# Designing a minibinder for a Lactobacillus psittaci SH3b domain-containing protein

Target, an SH3b domain-containing protein from Lactobacillus psittaci: MPRFDISVNEILKVTNKQGLKVYSSPNGDGKLTGQVLPYGSSWKVSRELNNGYLWLKVGTNQWIIGYENELNK

Starting minibinder: MSVFEEIFREFERDAEEIARGFRNRKRIKRYIEAIFKSYVRELRRHAKSEREFKRGLRRLRRIYRRALRRALRALEQ

Structure prediction before any mutation:
């Protein structure tokens, strides 16, 4: 999978019925924050990063794994 | 094989990986465009003249349009 890192201004609607777990960083030092983006909620995405997994930034230190939302479309 | 030929081949492979990895039209277009821009920079870096760069860019743009069309057509199945 090719790597990329792009700035965006997009709205993410959460389509995974279990919600999307939030990580503090897309890197190896990232950890679960305890926040879950609820099913049906909408979030601004400012950055889309593929480093082996597709990561979407929804806020400062708030990242989700974008594949989890793609699988439940 | 030249560096340009390697760039063309690698771009086409990466575009196919993007097309298989996502099922969202907007994401596929966005990500293929992102890697296209990255490979344009690689082409500029290795071009020995402006003429060579423009020739390579013209070819890379054709490959990009073909890759994008193939990806979007596959999504409609």
């Amino acid at each position: 999978m090719p790597r990329f890192d792009i700035s965006v201004n997009e709205i993410l609607k959460v389509t995974n019925k279990q919600g999307l777990k939030v990580y503090s960083s897309p890197n190896g030092d990232g950890k679960l924050t305890g926040q879950v983006l609820p099913y049906g909620s909408s979030w601004k995405v400012s950055r889309e990063l593929n480093n082996g997994y597709l990561w979407l930034k929804v806020g400062t230190n708030q990242w989700i794994i974008g594949y989890e939302n793609e699988l439940n479309k | 094989m030249s560096v340009f030929e390697e760039i063309f081949r690698e771009f086409e492979r990466d575009a196919e990986e993007i097309a298989r990895g996502f099922r969202n039209r907007k994401r596929i277009k966005r990500y293929i465009e992102a890697i296209f821009k990255s490979y344009v920079r690689e082409l500029r870096r290795h071009a020995k003249s402006e003429r060579e760069f423009k020739r390579g860019l013209r070819r890379l743009r054709r490959i990009y349009r073909r890759a994008l069309r193939r990806a979007l057509r596959a999504l409609e199945q």

All structures and outcomes here come from computed predictions, not from measurements of binding.

## G21H, F22Y, Y31F and K37R

How do these binder mutations compare with the starting design, the reference until a variant outranks it?

The variant ranks far lower, with no reliably predicted pose. In the reference, Tyr31 on the second helix lies against the target's Phe4, Ile6 and Leu54 and hydrogen-bonds to its Glu48. Phenylalanine lacks the hydroxyl for that bond. The mutations at Gly21 and Phe22 also add bulk near the target's Met1 and Tyr67, so the cause is uncertain.

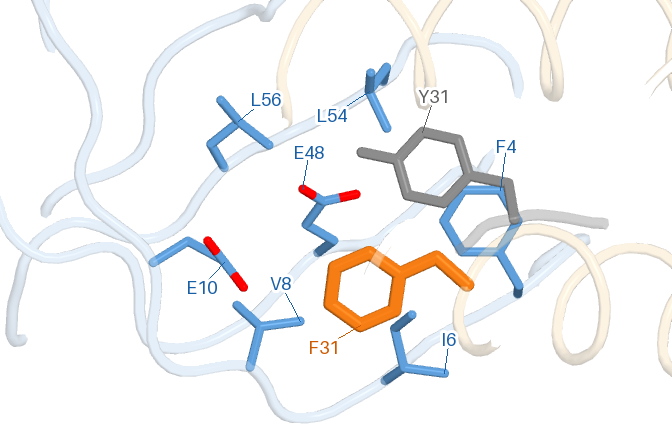
Y31F near the target's Phe4, Ile6, Glu48 and Leu54, with the old side chain gray, the new one orange and target residues blue. Throughout, dashed lines are the polar contacts of just the one model drawn; the text goes by what most predictions agree on, which may be fewer bonds.

## F22L, K26R, R27T and A34G

What follows from changing the binder's loop and second helix together?

A much weaker binder is expected, and its placement is uncertain. Threonine cannot reproduce the salt bridges from Arg27 to the target's Glu48 and Glu70. Leucine offers less surface than the loop's Phe22, which rests on the target's Met1, Leu54 and Tyr67, and Gly34 may loosen the helix.

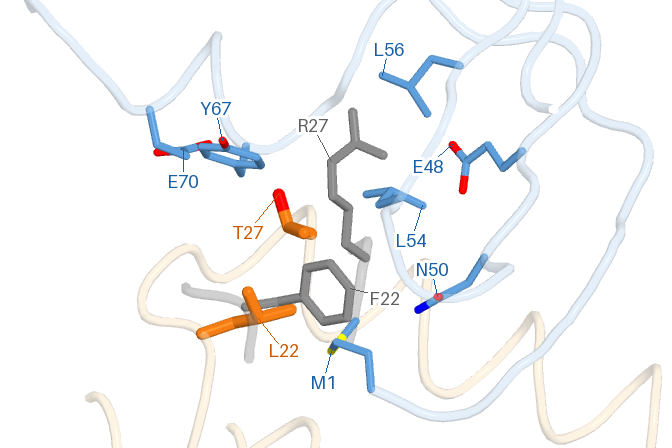
F22L and R27T with the target's Met1, Glu48, Leu54, Tyr67 and Glu70.

## G21Q and R41K

How does the binder fare with glutamine in its first helix and lysine in its second?

It ranks higher and becomes the reference. Gly21 only grazes the target's Met1 and Tyr67, whereas Gln21 has a side chain to lay against Met1. Position 41 makes no lasting contact with either residue, making glutamine the likelier contributor, though neither mutation is tested alone. The gain comes even as Phe22 leaves the target's Met1 and Tyr67, and Arg27 its Glu70.

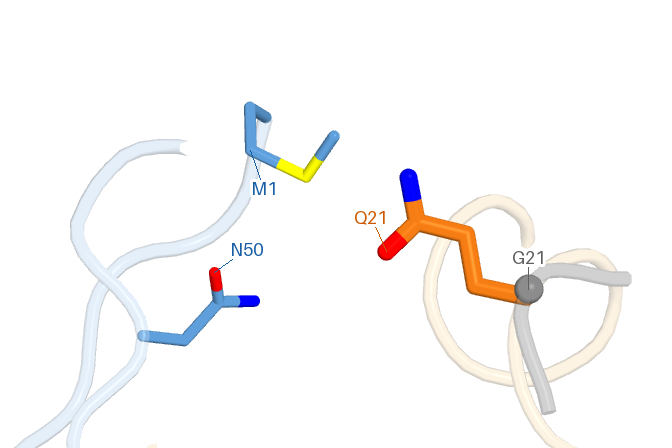
G21Q beside the target's Met1 and Asn50.

## R13E and Y31V

What happens when a charge reversal accompanies a smaller residue at 31?

The ranking falls sharply, and no dependable pose emerges. Valine gives up the hydrogen bond from Tyr31 to the target's Glu48 and may leave a gap over its Phe4, Ile6 and Leu54. Arg13 has no stable target contact, but reversing its charge could still affect the first helix.

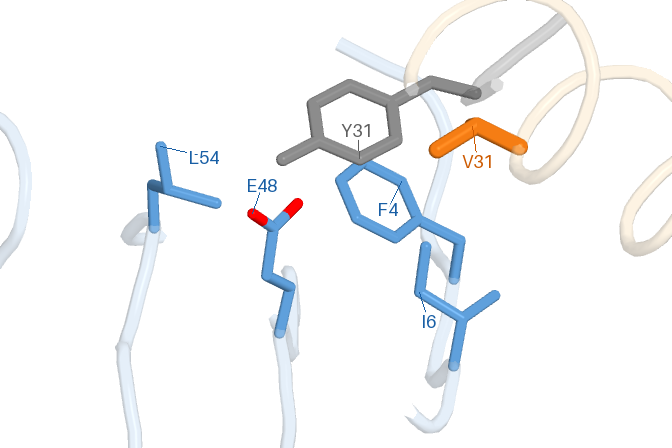
Y31V with the target's Phe4, Ile6, Glu48 and Leu54.

## K26P, R27Y, R30Y and Y31M

How does this cluster of second-helix mutations affect the design?

It is expected to be a far weaker binder, without a settled pose. Arg27 and Arg30 both pair with the target's Glu48, and Arg30 also with its Glu10. Tyrosines cannot supply that positive charge. Met31 also gives up the tyrosine's hydrogen bond, and proline may distort the helix.

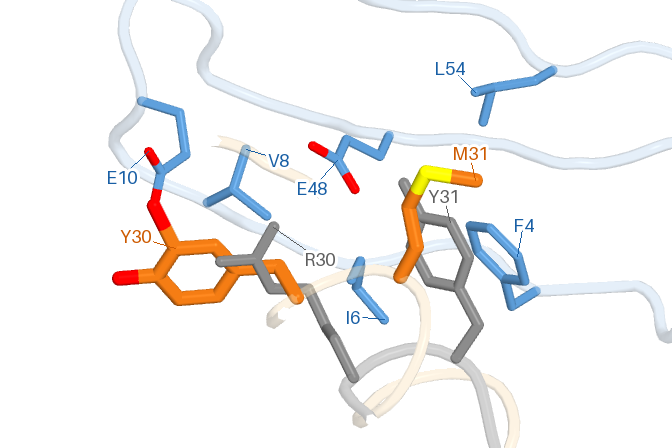
R30Y and Y31M near the target's Phe4, Ile6, Val8, Glu10 and Glu48.

## D14L, E17L, R27Q and A34L

Where does a variant with three new leucines and a glutamine rank?

It ranks far below the reference and cannot be placed with confidence. Leucine could plausibly suit the target's Pro2, which Asp14 and Glu17 touch. However, Gln27 cannot form a salt bridge with the target's Glu48, and Leu34 may crowd its Phe4 and Ile6, which Ala34 just reaches.

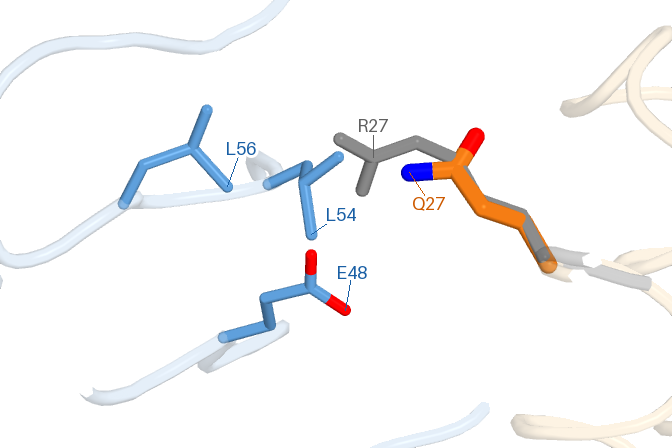
R27Q, overlaid on the reference pose, near the target's Glu48, Leu54 and Leu56.

## D14W, F22I, Y31V and I35A

What comes of one larger side chain and three smaller ones?

This variant is expected to be a much stronger binder and becomes the reference. Asp14 touches only the target's Pro2, while the broad ring of Trp14 covers Met1, Pro2 and Phe4. Ile22 keeps the loop on the target's Leu54. Val31 retains contact with the target's Phe4 and Glu48, without the hydrogen bond, and Ala35 sits against its Pro2, which Ile35 only brushes.

The binder also shifts. Its Glu10 now hydrogen-bonds to the backbone of the target's Met1, while its Glu17 and Ile18 leave Pro2. Gln21 moves from the target's Met1 to Tyr67 and forms a backbone-to-backbone hydrogen bond with Glu68. The smaller residues may permit this new seating, but no mutation can be credited alone. Y31V fares poorly alongside R13E, so its companions seem to matter.

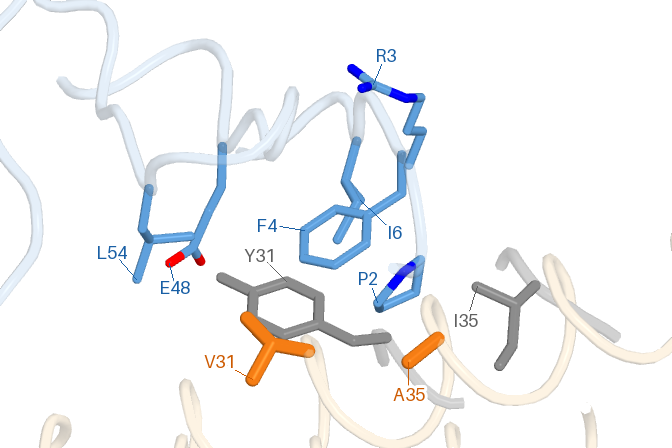
Y31V and I35A with the target's Pro2, Arg3, Phe4, Ile6 and Glu48.

## W14D and I22F

What if positions 14 and 22 return to their starting residues?

The design ranks far lower and loses its well-defined pose. Small, charged aspartate cannot cover the target's Met1, Pro2 and Phe4 as tryptophan does, and phenylalanine may fit its Leu54 differently from isoleucine. Val31 and Ala35 remain, so they do not sustain the improvement by themselves.

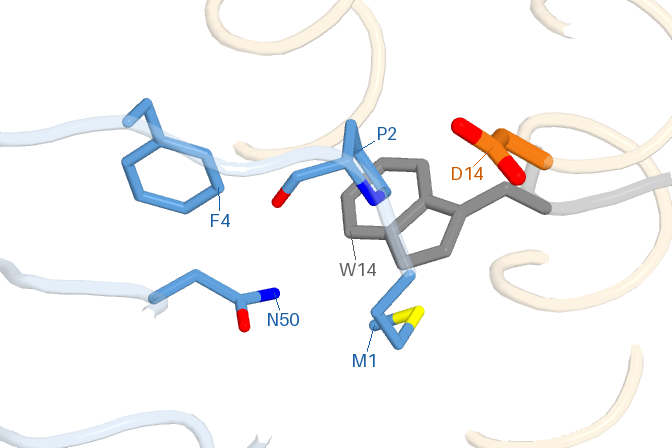
W14D near the target's Met1, Pro2 and Phe4.

## R30N and V31L

How does the binder respond to asparagine and leucine at neighboring positions?

Much weaker binding is predicted. Arg30 lies along the target's Ile6 and Val8 and forms salt bridges with its Glu10 and Glu48. Short, neutral Asn30 only skims Ile6, Val8 and Glu10. Leu31 adds contact with the target's Leu54, but Ile22 loses it, and Gln21 lets go of Tyr67 and Glu68. The lost salt bridges are a plausible cause, though leucine may also disturb the fit.

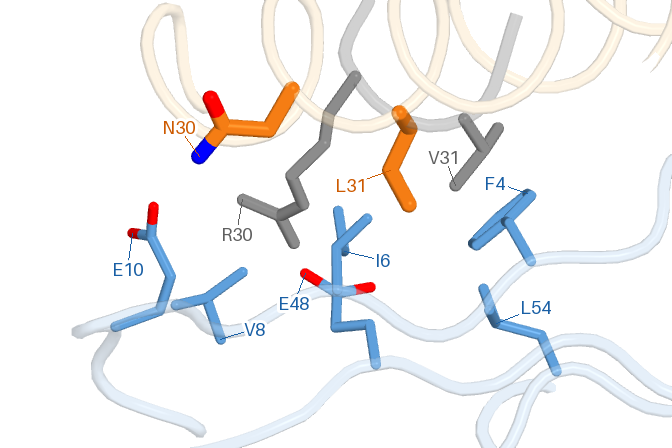
R30N and V31L with the target's Phe4, Ile6, Glu10, Glu48 and Leu54.

## I18V and A34N

What is the effect of one mutation in each helix?

The variant ranks well below the reference, with its pose unresolved. Ala34 now fits against the target's Phe4 and Ile6, a nonpolar surface that probably suits larger, polar asparagine poorly. Ile18 has only glancing contact with the target's Leu54 and Tyr67, but shortening it might affect the binder's own packing.

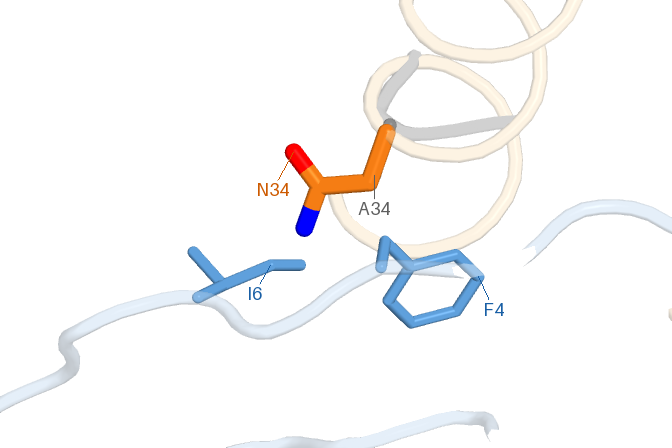
A34N, overlaid on the reference pose, beside the target's Phe4 and Ile6.

## R30K and Y39W

How do a different basic residue and a different aromatic residue perform?

They are expected to make a far weaker binder, and no trustworthy pose appears. Lysine keeps the charge but lacks arginine's forked tip, which may help Arg30 engage the target's Glu10 and Glu48 together. Tyr39 rests on the target's Pro2 and hydrogen-bonds to the Met1 backbone, an arrangement that bulkier tryptophan may not reproduce.

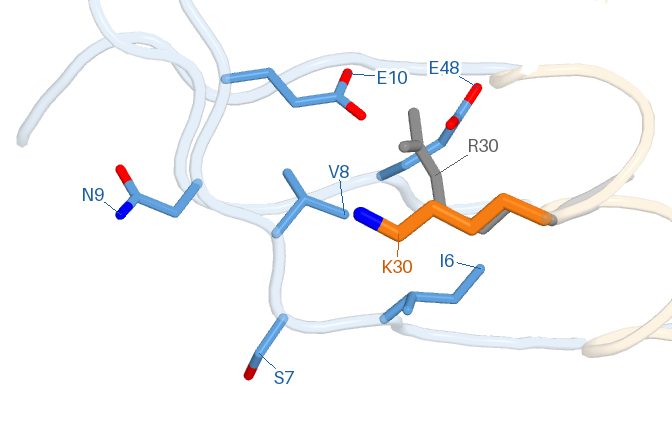
R30K, overlaid on the reference pose, near the target's Ile6, Val8, Glu10 and Glu48.

## I18L, R23Q, R27N and Y39R

What happens when mutations span both helices and the loop?

The design drops far down the ranking, with no clear binding position. Arg27 pairs with the target's Glu48, lies on Leu56 and hydrogen-bonds to the Gly66 backbone. Asparagine has neither the charge nor the reach to match it. The variant also replaces Arg23, against the target's Glu68, and Tyr39, against its Pro2, so several losses may add up.

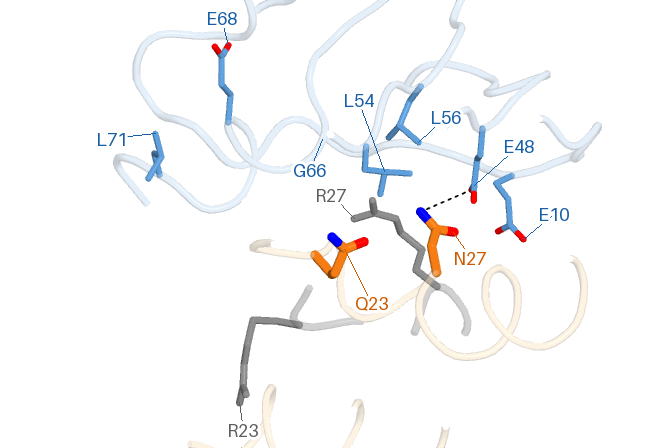
R27N and R23Q with the target's Glu48, Leu56, Gly66 and Glu68.

## E10R and V31A

Where do a reversed charge at 10 and alanine at 31 leave the binder?

It ranks much lower, and its placement is unreliable. The binder's Glu10 hydrogen-bonds to the backbone of the target's Met1, and arginine's side chain cannot accept a hydrogen bond as glutamate's does. Alanine may also be too short to maintain the contact of Val31 with the target's Phe4 and Glu48.

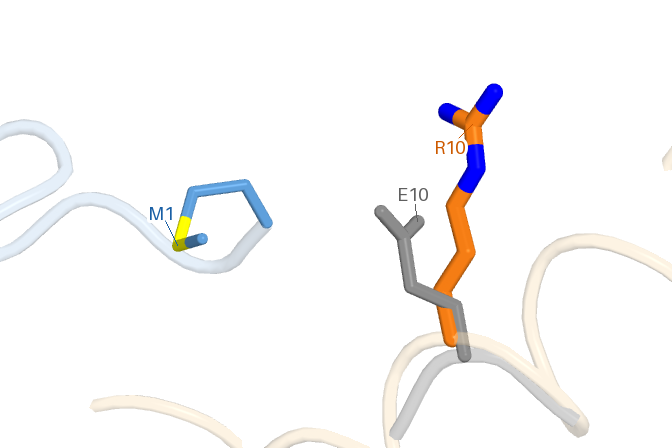
E10R, overlaid on the reference pose, beside the target's Met1.

## W14E, Q21H, A35I and K41R

How does the design fare with new residues at 14 and 21 and the original ones at 35 and 41?

A much weaker binder is predicted, with no firm pose. Glutamate puts a charge where Trp14 covers the target's nonpolar Met1, Pro2 and Phe4, and isoleucine may crowd Pro2 in this seating. Histidine could also alter how position 21 meets the target's Tyr67. Position 41 has no lasting target contact to lose.

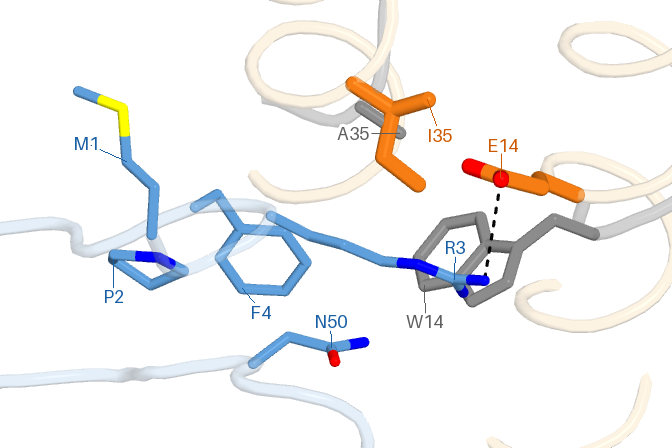
W14E and A35I near the target's Met1, Pro2, Arg3 and Phe4.

## W14K, I18V, R23H and R30G

What results from this set, which includes lysine at 14 and glycine at 30?

The variant ranks far lower and has no convincing pose. Lysine lacks the flat surface that Trp14 presents to the target's Met1, Pro2 and Phe4. Glycine removes the side chain that reaches the target's Ile6, Val8, Glu10 and Glu48. Either loss could obscure any effect of Val18 or His23.

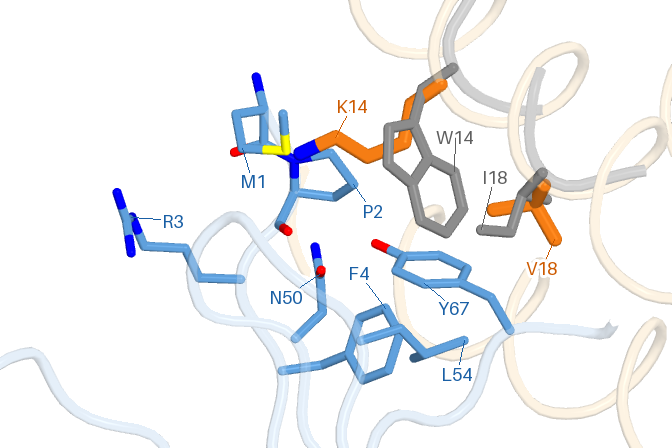
W14K and I18V, overlaid on the reference pose, with the target's Met1, Pro2, Phe4, Leu54 and Tyr67.

## I18N and Q21M

How does exchanging polar and nonpolar character along the first helix turn out?

The variant is expected to be a far weaker binder. Met21 still touches the target's Tyr67, but the backbone hydrogen bond to its Glu68 disappears. Asn18 only brushes Tyr67, and Val31 loses contact with the target's Glu48. These modest changes do not fully explain so large a drop.

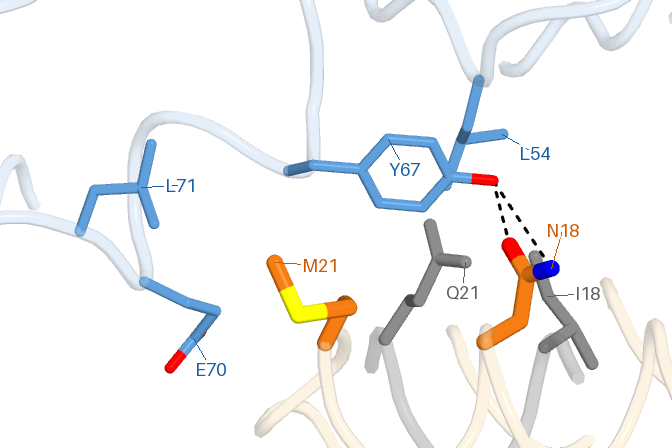
Q21M and I18N near the target's Leu54, Tyr67, Glu70 and Leu71.

## K26N, V31T, A35Y and S38T

What do these four mutations along the second helix do?

They send the ranking far lower and leave the pose in doubt. Asn26 cannot keep the salt bridge from Lys26 to the target's Glu10, and Thr31 brings a polar group toward its Phe4. Tyr35 probably crowds the target's Pro2. Thr38 adds a methyl where Ser38 fits against Pro2 and hydrogen-bonds to the Arg3 backbone.

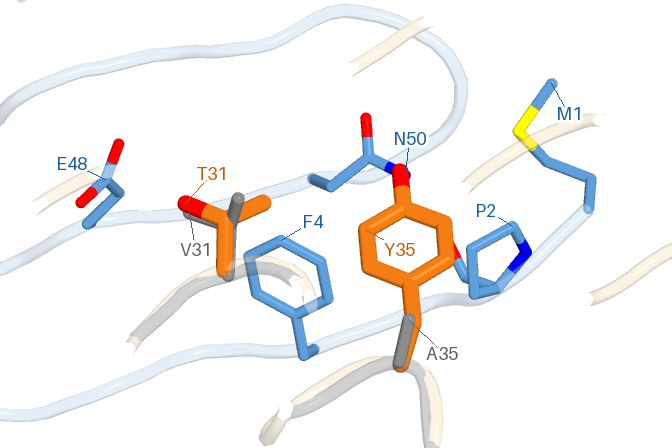
A35Y and V31T, overlaid on the reference pose, with the target's Pro2, Phe4 and Glu48.

## W14E and I22F

How does glutamate at 14 perform alongside phenylalanine at 22?

The pair ranks far below the reference, with no reliable pose. Glutamate is longer than aspartate, but it likewise lacks a ring to cover the target's Met1, Pro2 and Phe4. Phe22 again replaces the isoleucine against the target's Leu54, so the two effects cannot be separated.

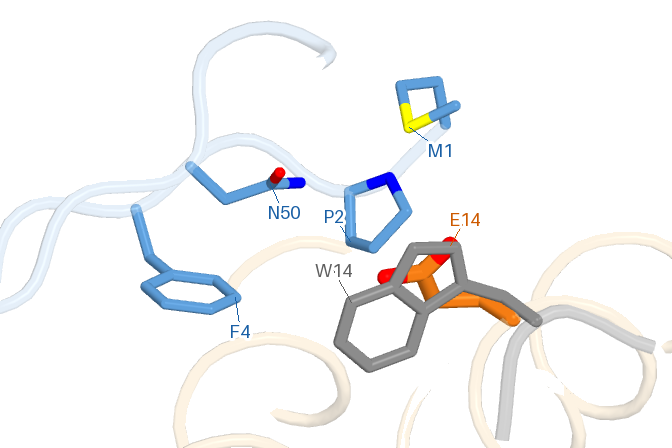
W14E, overlaid on the reference pose, near the target's Met1, Pro2 and Phe4.

## What this target wants from a binder

The best design carries D14W, G21Q, F22I, Y31V, I35A and R41K. It ranks far above the start and has a confidently predicted interface.

Final sequence: MSVFEEIFREFERWAEEIARQIRNRKRIKRVIEAAFKSYVKELRRHAKSEREFKRGLRRLRRIYRRALRRALRALEQ

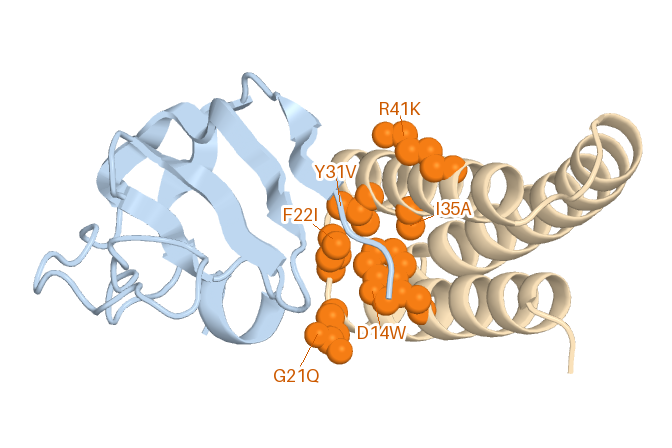
The final complex, with the target pale blue, the binder pale orange and side chains that differ from the start shown as orange spheres.

The predictions favor a broad aromatic side chain at binder position 14, over the target's Met1, Pro2 and Phe4, together with compact nonpolar residues at 31, 34 and 35 against its Pro2, Phe4 and Ile6. The binder's Glu10, Ser38 and Tyr39 add hydrogen bonds to the backbone of this N-terminal stretch.

The target's Glu10 and Glu48 appear to call for long, positively charged partners, supplied by Lys26, Arg27 and Arg30. Around the binder's loop, Gln21, Ile22 and Arg23 meet the target's Tyr67, Leu54 and Glu68.

The predictions disfavor variants that put a charge at 14, replace Arg27 or Arg30, or enlarge Ala34 or Ala35. Because every variant combines mutations, these preferences are inferences about residues working together.